Interviewer: The target is a bacterial CENP-V/GFA domain-containing protein. Its sequence: MKFTGQCVCGGVTWTVDGEAVSQFYCHCRSCQKATSAPAVAIAIFPASDVAFSGQPASLSITGEEGAAARLYCAGCGTRVANKPGAEGFTELLAMFPPLCDSTDWFQPSMHLFYEESGIEVSDKLPKYLDMPEAFGGSGKTL
Interviewer: The binder is a 65-residue helical minibinder. Its starting sequence: QSPVEIKVAMFFMVSPDHREKMIENLVESVKSEETYEEFYRLFKKYIKKGLKKFLEVYEEKIKKQ

Here is the predicted structure of the unmutated complex.
Amino acid sequence: MKFTGQCVCGGVTWTVDGEAVSQFYCHCRSCQKATSAPAVAIAIFPASDVAFSGQPASLSITGEEGAAARLYCAGCGTRVANKPGAEGFTELLAMFPPLCDSTDWFQPSMHLFYEESGIEVSDKLPKYLDMPEAFGGSGKTL
Amino acid sequence: QSPVEIKVAMFFMVSPDHREKMIENLVESVKSEETYEEFYRLFKKYIKKGLKKFLEVYEEKIKKQ
Repeated sequence: MKFTGQCVCGGVTWTVDGEAVSQFYCHCRSCQKATSAPAVAIAIFPASDVAFSGQPASLSITGEEGAAARLYCAGCGTRVANKPGAEGFTELLAMFPPLCDSTDWFQPSMHLFYEESGIEVSDKLPKYLDMPEAFGGSGKTL
Repeated sequence: QSPVEIKVAMFFMVSPDHREKMIENLVESVKSEETYEEFYRLFKKYIKKGLKKFLEVYEEKIKKQ
């Protein structure tokens, strides 16, 4: 599938051409703090399927080896993606579907880190306390 | 992509405070010497601090058997 997106000011834009590896809502406290939202819509793509324009800035705020880099628009502060800190390892990119010009493609399959959620969601998606076992989580659901 | 590669990729995507508990889950997922060696190789190549913690937890697990 192919779609586009942009930050709030339009200074950073992207194109995506490919299939998402995974699509979910994340309720973890780190995501809540980073966005000031109760949960975050996330879609994981191979980084090779995503092309940015307008040179997003990058920030790694922990200093920890392999810590995720936060990509953002320096002009408006929009957080546009998360990049894994280990360059060269299965180059994946976490994208935020509501920033895209079309969201019809977004089909989340689950909720992650739901034990940290400050809201109740009544959809029928599985609600993992952390993550499914395939992702290295406990596999436990609410 | 192997099951181990997916788990290690997610390790790079989660926040640092989740990584420590995640290491315990990764160690519990080790069911063969082949799986252990794949975790070791990937952590050694990409994140030495993660390797150290993984080995500490794995060695503790083996001693408790």
Interviewer: How does it sit?

Designer: In the model, helix 1 does most of the work. The binder's I6, K7 and M10 lie against the target's F135, while V8, A9 and F12 meet F89. V14, in the loop after that helix, touches F113 and M131. On helix 2, H18 hydrogen-bonds to E116 and R19 pairs with E64. Y46 on helix 3 covers A86, G88 and F89, and the start of helix 4 runs along E65. Every structure and binding outcome we discuss is a computer prediction; none has been measured in a laboratory.

Interviewer: The first mutant is V to F at position 14, in the loop where valine touches F113 and M131. Is it predicted to reduce how well the binder holds onto the target?

Designer: Yes, the predicted hold is reduced, so V14 stays. The phenylalanine keeps both contacts and adds F24 and C26, so the contacts don't explain the loss. The larger ring may simply fit poorly here.

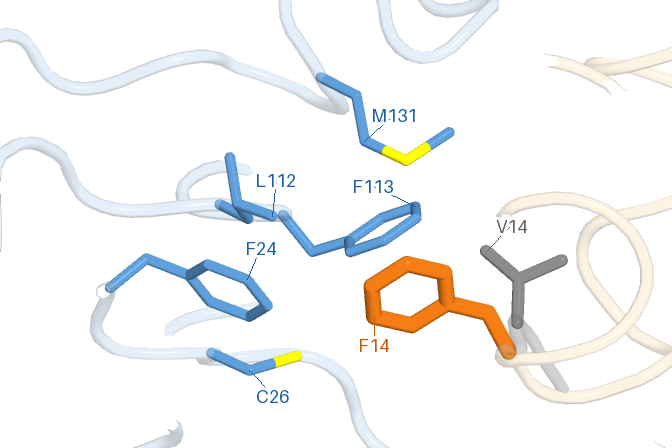
V to F at position 14, with the old side chain in gray, the new one in orange and the target's F24, C26, L112, F113 and M131 in blue. These views use one predicted model apiece and draw its polar contacts as dashes; the discussion ignores those that don't recur across predictions.

Interviewer: Next is I to F at position 6, on helix 1, where isoleucine meets only F135. Does this variant lose or gain predicted affinity relative to the parent sequence?

Designer: It gains predicted affinity, and F6 joins the parent sequence. The ring reaches V21, L92 and A134 as well as F135. The likely reason is that a larger, greasy side chain covers more of a greasy patch.

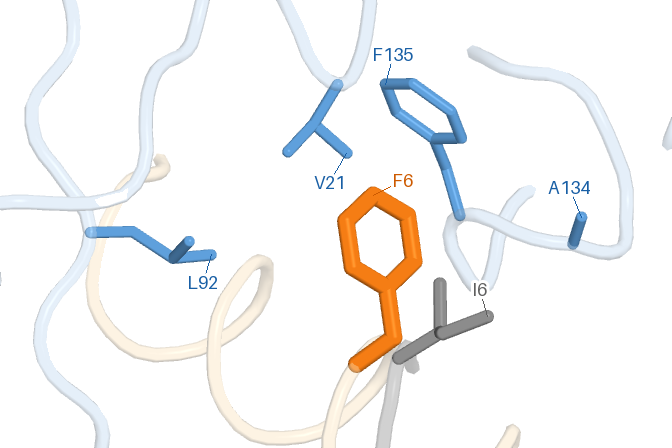
I to F at position 6, with the target's V21, L92, A134 and F135.

Interviewer: Now four mutations together: M to I at 10, F to V at 12, S to Q at 15 and H to M at 18. M10 touches I44 and F135; F12 covers G66, P84, A86 and F89; S15 is only near S30; H18 meets C28 and F113 and hydrogen-bonds to E116. What is this likely to do to binding?

Designer: Likely nothing, by the prediction, and the parent sequence stands. That is surprising, because V12 keeps only P84, I10 keeps only F135, and M18 loses the hydrogen bond. The contacts don't show what makes up for this.

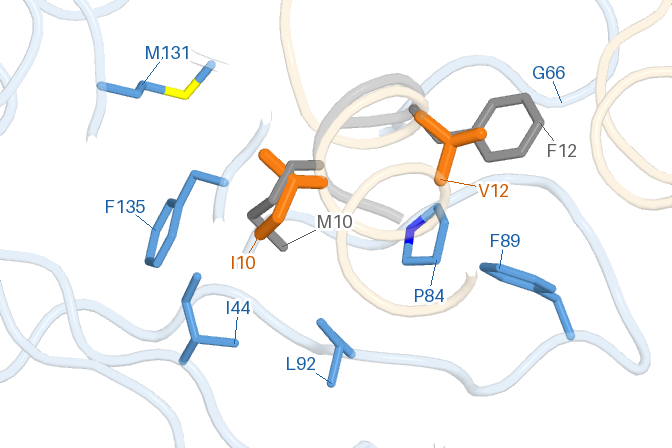
M to I at position 10 and F to V at position 12, with the target's I44, G66, P84, F89, L92, M131 and F135.

Interviewer: Hypothetically, would A to F at position 9 with F to M at position 12 make this binder worse or better? A9 is a small residue touching F89, and F12 has the contacts you just described.

Designer: Better, according to the prediction, and both mutations are carried forward. F9 now reaches I44, P84, F89, L92 and L93, while M12 keeps P84, A86 and F89. The added greasy surface at position 9 is a plausible cause, though the two changes aren't separated.

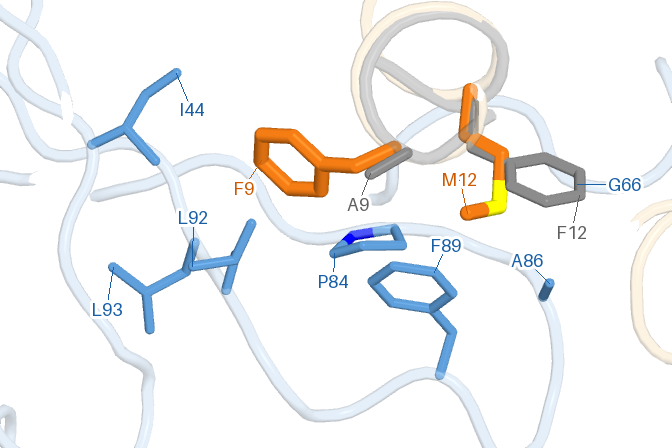
A to F at position 9 and F to M at position 12, with the target's I44, G66, P84, A86, F89, L92 and L93.

Interviewer: With that new parent sequence, V to F at position 14 comes up again; V14 still touches F113 and M131. Is the hold expected to weaken?

Designer: Yes, it is predicted to weaken, and V14 stays. This time the ring meets C26, C28 and F113 but gives up M131. Bulk again looks like the likely problem.

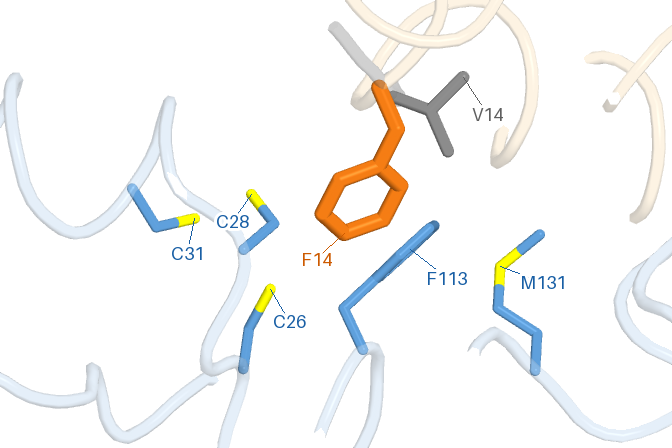
V to F at position 14 in the newer parent sequence, with the target's C26, C28, C31, F113 and M131.

Interviewer: What about F to Y at position 9 with V to I at position 14? F9 sits among I44, P84, F89, L92 and L93, and V14 is where we left it. Is predicted affinity lost or gained?

Designer: Neither, so the parent sequence is unchanged. Y9 keeps everything but L93, and I14 keeps both F113 and M131. Tyrosine retains the aromatic ring, which probably preserves most of the packing.

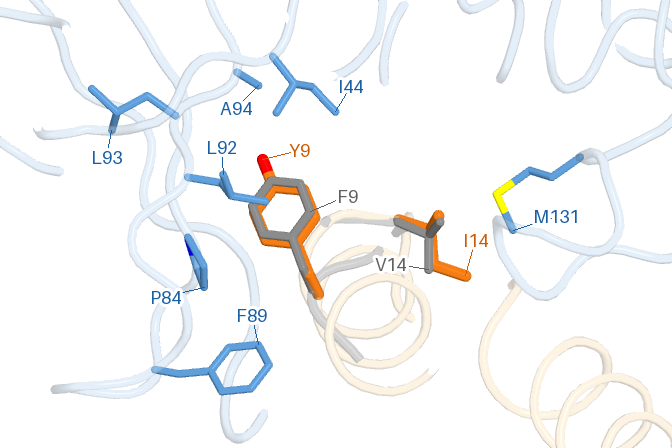
F to Y at position 9 and V to I at position 14, with the target's I44, P84, F89, L92, L93, A94 and M131.

Interviewer: Another group of four: Q to W at 1, M to L at 22, Y to E at 46 and I to M at 47. Q1 touches L92, M22 touches M131 and G136, Y46 covers A86, G88 and F89, and I47 rests on E65. What is the likely effect?

Designer: A large predicted loss, so none is kept. W1 gains P46 and E91, but L22 drops G136 and M47 has only a weak hold near E65. E46 hydrogen-bonds to the backbone of F89 yet loses A86. It also brings a negative charge to a stretch containing the target's E87, a possible cost, but no single mutation can be blamed.

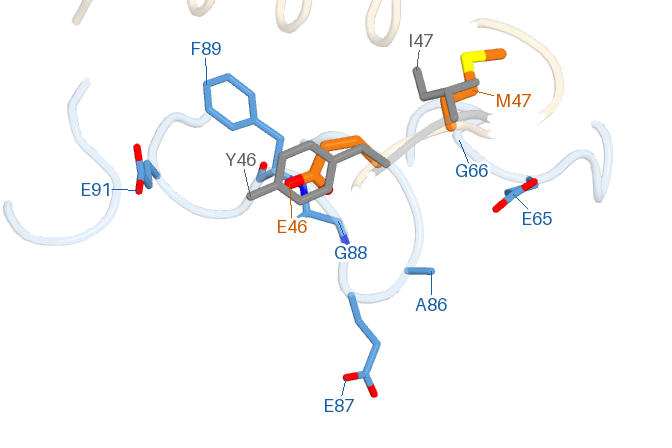
Y to E at position 46 and I to M at position 47, with the target's E65, G66, A86, E87, G88, F89 and E91.

Interviewer: Would M to G at position 10 plus K to E at position 49 make the binder worse or better? M10 packs against F135, and K49 lies on E65, with its backbone hydrogen-bonded there too.

Designer: Far worse, in the prediction, and both are dropped. Glycine has no side chain to cover F135, and E49 puts a negative charge near the negative E65, although the backbone bond survives. Either could contribute.

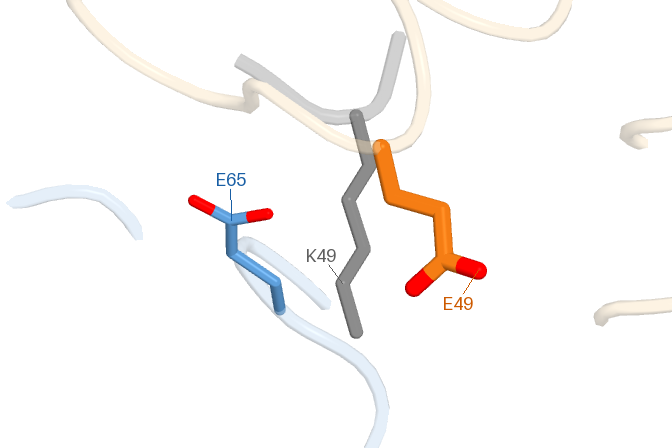
K to E at position 49, with the target's E65.

Interviewer: On helix 2, take P to S at 16 and R to K at 19. P16 touches T62 and E64, and R19's side chain hydrogen-bonds to the backbone of E65 and G66. Does this pair loosen the predicted hold?

Designer: No, the hold is about the same, and the parent sequence stays. S16 only lightly meets E64 and K19 finds no steady partner, so these contacts may contribute little in this context.

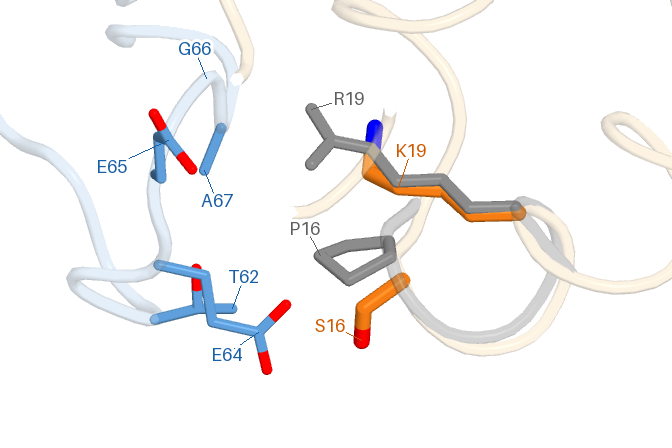
P to S at position 16 and R to K at position 19, with the target's T62, E64, E65, G66 and A67.

Interviewer: Next, E to Y at 5, F to H at 6, M to R at 10 and Y to V at 46. E5 touches F89 but sits near the like-charged E91; F6 packs on V21, I44, L92 and F135; M10 and Y46 are as before. Gain or loss?

Designer: A heavy predicted loss; nothing carries over. Y5 looks good, adding L92 and a hydrogen bond to the backbone of E91. But H6 scarcely meets the greasy patch, and V46 loses G88. Replacing a greasy ring with a more polar one at position 6 is a plausible cost, though not an isolated one.

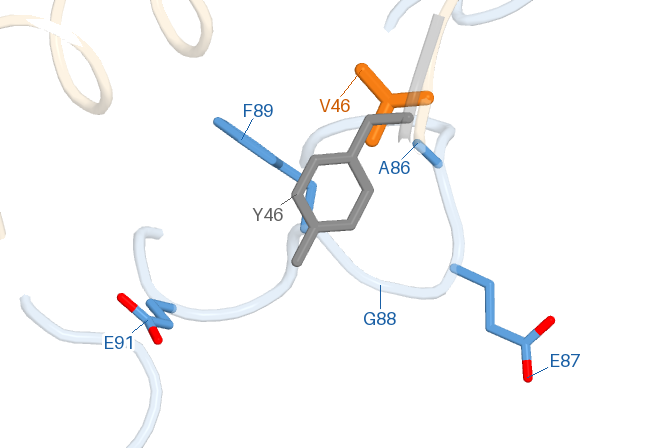
Y to V at position 46, with the target's A86, E87, G88, F89 and E91.

Interviewer: Now E to H at 5, V to I at 14, K to P at 48 and G to A at 50. E5 and V14 we know; K48's backbone hydrogen-bonds to E65, and G50 is merely close to it. What does this likely do?

Designer: Likely enhance binding, and all four enter the parent sequence. H5 packs on F89 and E91 and hydrogen-bonds to E91, I14 keeps its contacts, and the backbone bond to E65 passes from position 48 to A50. Removing the like charge beside E91 is a reasonable explanation, but the four changes aren't separated.

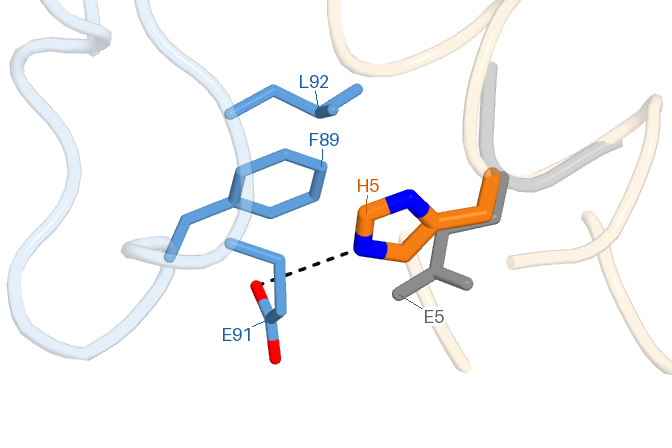
E to H at position 5, with the target's F89, E91 and L92.

Interviewer: Would K to P at 7 with N to A at 25 be worse or better? K7 lies along A134, F135 and G136; N25 packs on G137, and its side chain hydrogen-bonds to the backbone of G136.

Designer: Worse, by the prediction, so both are rejected. P7 keeps only F135, and A25 cannot make that side-chain bond. Proline also tends to disrupt a helix, which may add to the damage.

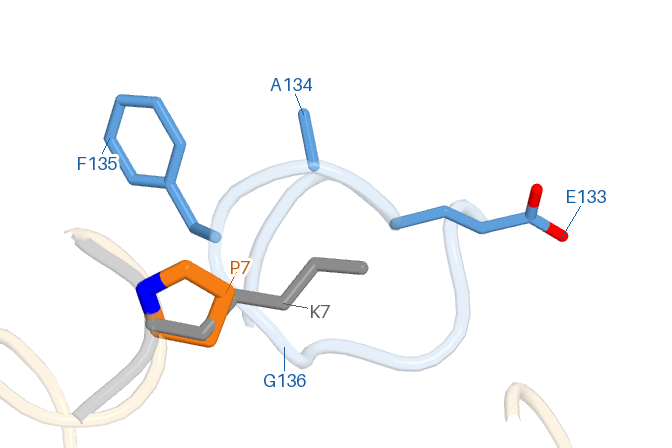
K to P at position 7, with the target's E133, A134, F135 and G136.

Interviewer: Then Q to Y at 1, F to D at 6, F to Y at 9 and S to T at 15. Q1 now touches E91, F6 holds V21, L92 and F135, F9 is in its five-residue cluster, and S15 is near S30. Is the hold reduced?

Designer: Yes, greatly, in the prediction, and the parent sequence stays. Y1 swaps E91 for L92, Y9 loses only L93, and T15 changes little. D6 loses all its packing. A charged side chain in a greasy patch is the likeliest culprit, though the mutations came together.

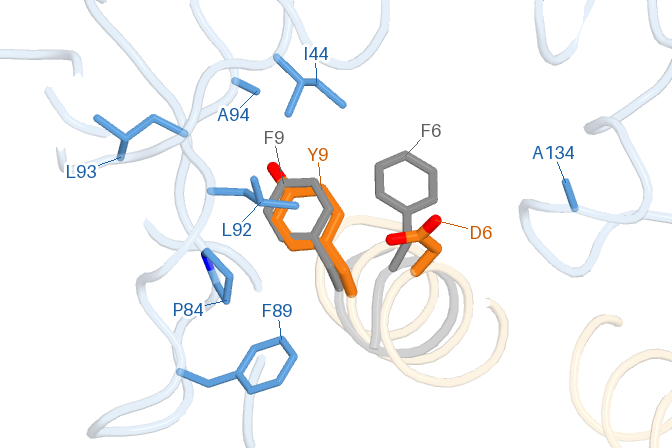
F to D at position 6 and F to Y at position 9, with the target's I44, P84, F89, L92, L93, A94 and A134.

Interviewer: Here is K to M at 7, M to L at 10, M to L at 13 and R to K at 19. K7 and M10 are as described, M13 packs on A68, N82, K83 and P84, and R19 bonds to the backbone of E65. Does affinity rise or fall?

Designer: It falls a long way in the prediction, and nothing is kept. L10 still meets F135, but M7 loses G136, L13 touches its neighbors only loosely, and K19 has no steady contact. The weaker packing at 13 may matter, but the group can't be untangled.

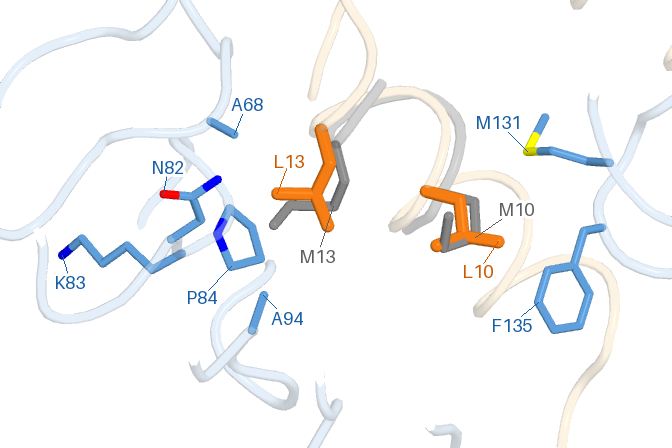
M to L at positions 10 and 13, with the target's A68, N82, K83, P84, A94, M131 and F135.

Interviewer: What is Q to L at 1, K to R at 7, M to Q at 13 and I to V at 14 likely to do? The old residues touch E91; A134, F135 and G136; the A68 to P84 group; and F113 with M131.

Designer: Likely diminish binding, so the parent sequence holds. L1 adds L92, R7 adds a hydrogen bond to the backbone of E133, and V14 keeps its partners. Only Q13 clearly slackens, perhaps because it is more polar than methionine. That is a suspicion, not an isolated effect.

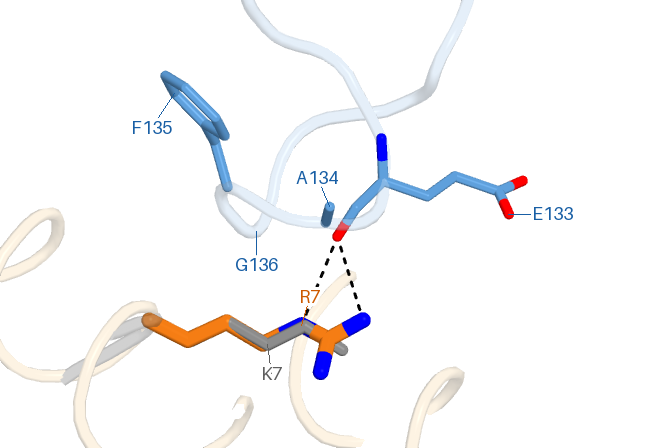
K to R at position 7, with the target's E133, A134, F135 and G136.

Interviewer: Consider F to L at both 6 and 9, M to E at 13 and P to I at 16, all at positions whose contacts we have covered. Worse or better?

Designer: Far worse, as predicted, and all are discarded. L6 keeps only F135, L9 loses I44 and L93, and E13 trades its packing for a hydrogen bond to N82. I16 still touches T62 and E64. Losing two aromatic rings probably leaves greasy surface uncovered, but E13 may share the blame.

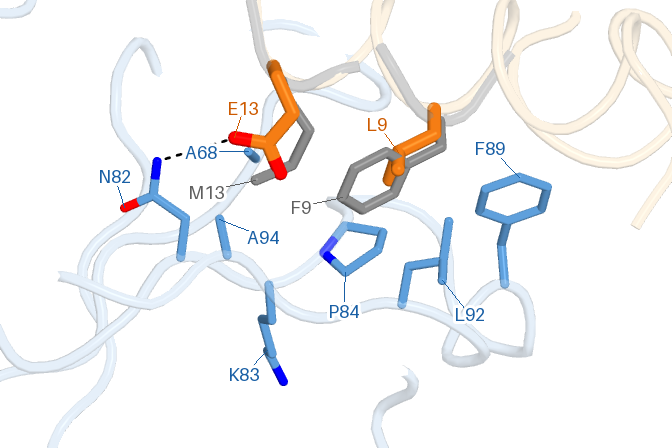
F to L at position 9 and M to E at position 13, with the target's A68, N82, K83, P84, F89, L92 and A94.

Interviewer: A single mutation now: H to W at position 5, where histidine packs on F89 and E91 and hydrogen-bonds to E91. Is the hold reduced?

Designer: No, it is predicted to be about the same, and H5 stays. W5 gains L92 but gives up the hydrogen bond, so greasy contact may offset the lost polar one.

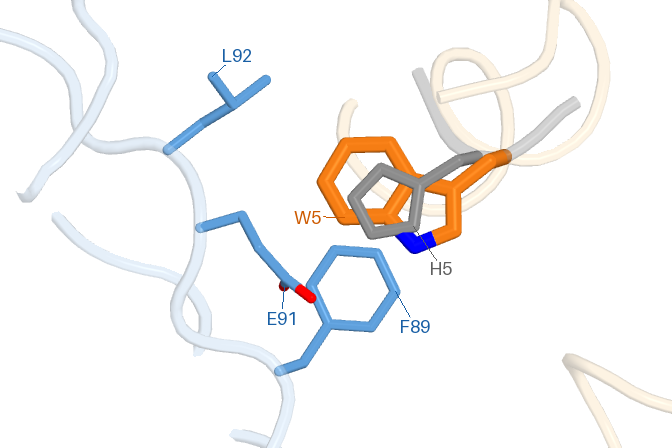
H to W at position 5, with the target's F89, E91 and L92.

Interviewer: And V to I at 8 with I to L at 47? V8 packs on F89, and I47 on E65. Any change in affinity?

Designer: Neither gain nor loss is predicted, and the parent sequence remains. I8 and L47 keep the same partners, as might be expected from swaps between similar greasy side chains.

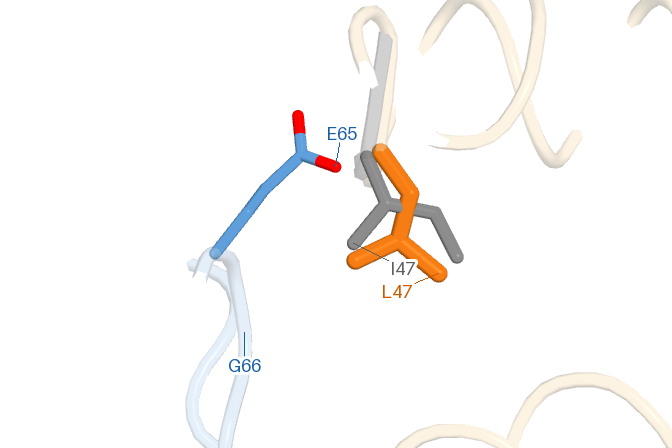
I to L at position 47, with the target's E65 and G66.

Interviewer: Where does that leave the design?

Designer: The best is the parent sequence set by the E5H, V14I, K48P and G50A group, which also carries I6F, A9F and F12M. It is predicted to bind far better than the start. Its full sequence: QSPVHFKVFMFMMISPDHREKMIENLVESVKSEETYEEFYRLFKKYIPKALKKFLEVYEEKIKKQ

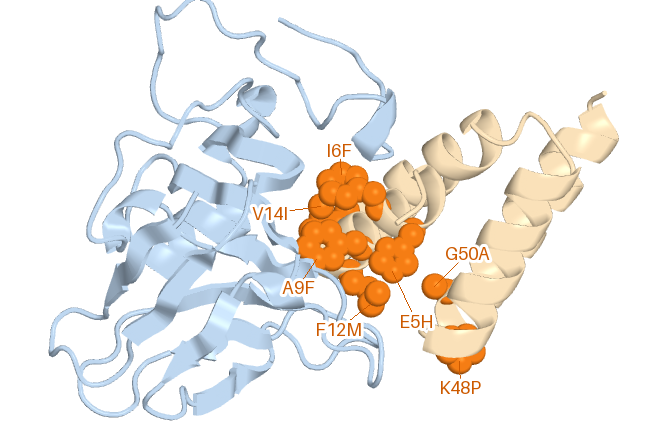
The whole final complex, target pale blue and binder pale orange, with the side chains that differ from the start as orange spheres.

Interviewer: So what does this target want from a binder?

Designer: The predictions favor a greasy helix 1 with aromatic rings at two places. Position 6 has the clearest case: phenylalanine beats isoleucine on its own, and histidine, aspartate and leucine appear only in groups that fare far worse. Position 9 seems to want a ring too, set among I44, P84, F89 and L92; tyrosine is tolerated in one pair. Methionine looks sound at 10, 12 and 13, though valine at 12 and isoleucine at 10 pass in one neutral group.

Position 14 favors valine or isoleucine against F113 and M131; phenylalanine alone loses there twice. At position 5, histidine or tryptophan suits F89 and E91, and glutamate is best avoided beside E91. Keeping K7, N25 and Y46 is prudent, since every group that changes them does worse, but none of them is tested alone. Positions 8 and 47 accept similar greasy residues, and 16 and 19 tolerate one gentle pair of changes. Above all, avoid charge in the greasy patch around V21, L92 and F135, and be wary of adding negative charge near E65.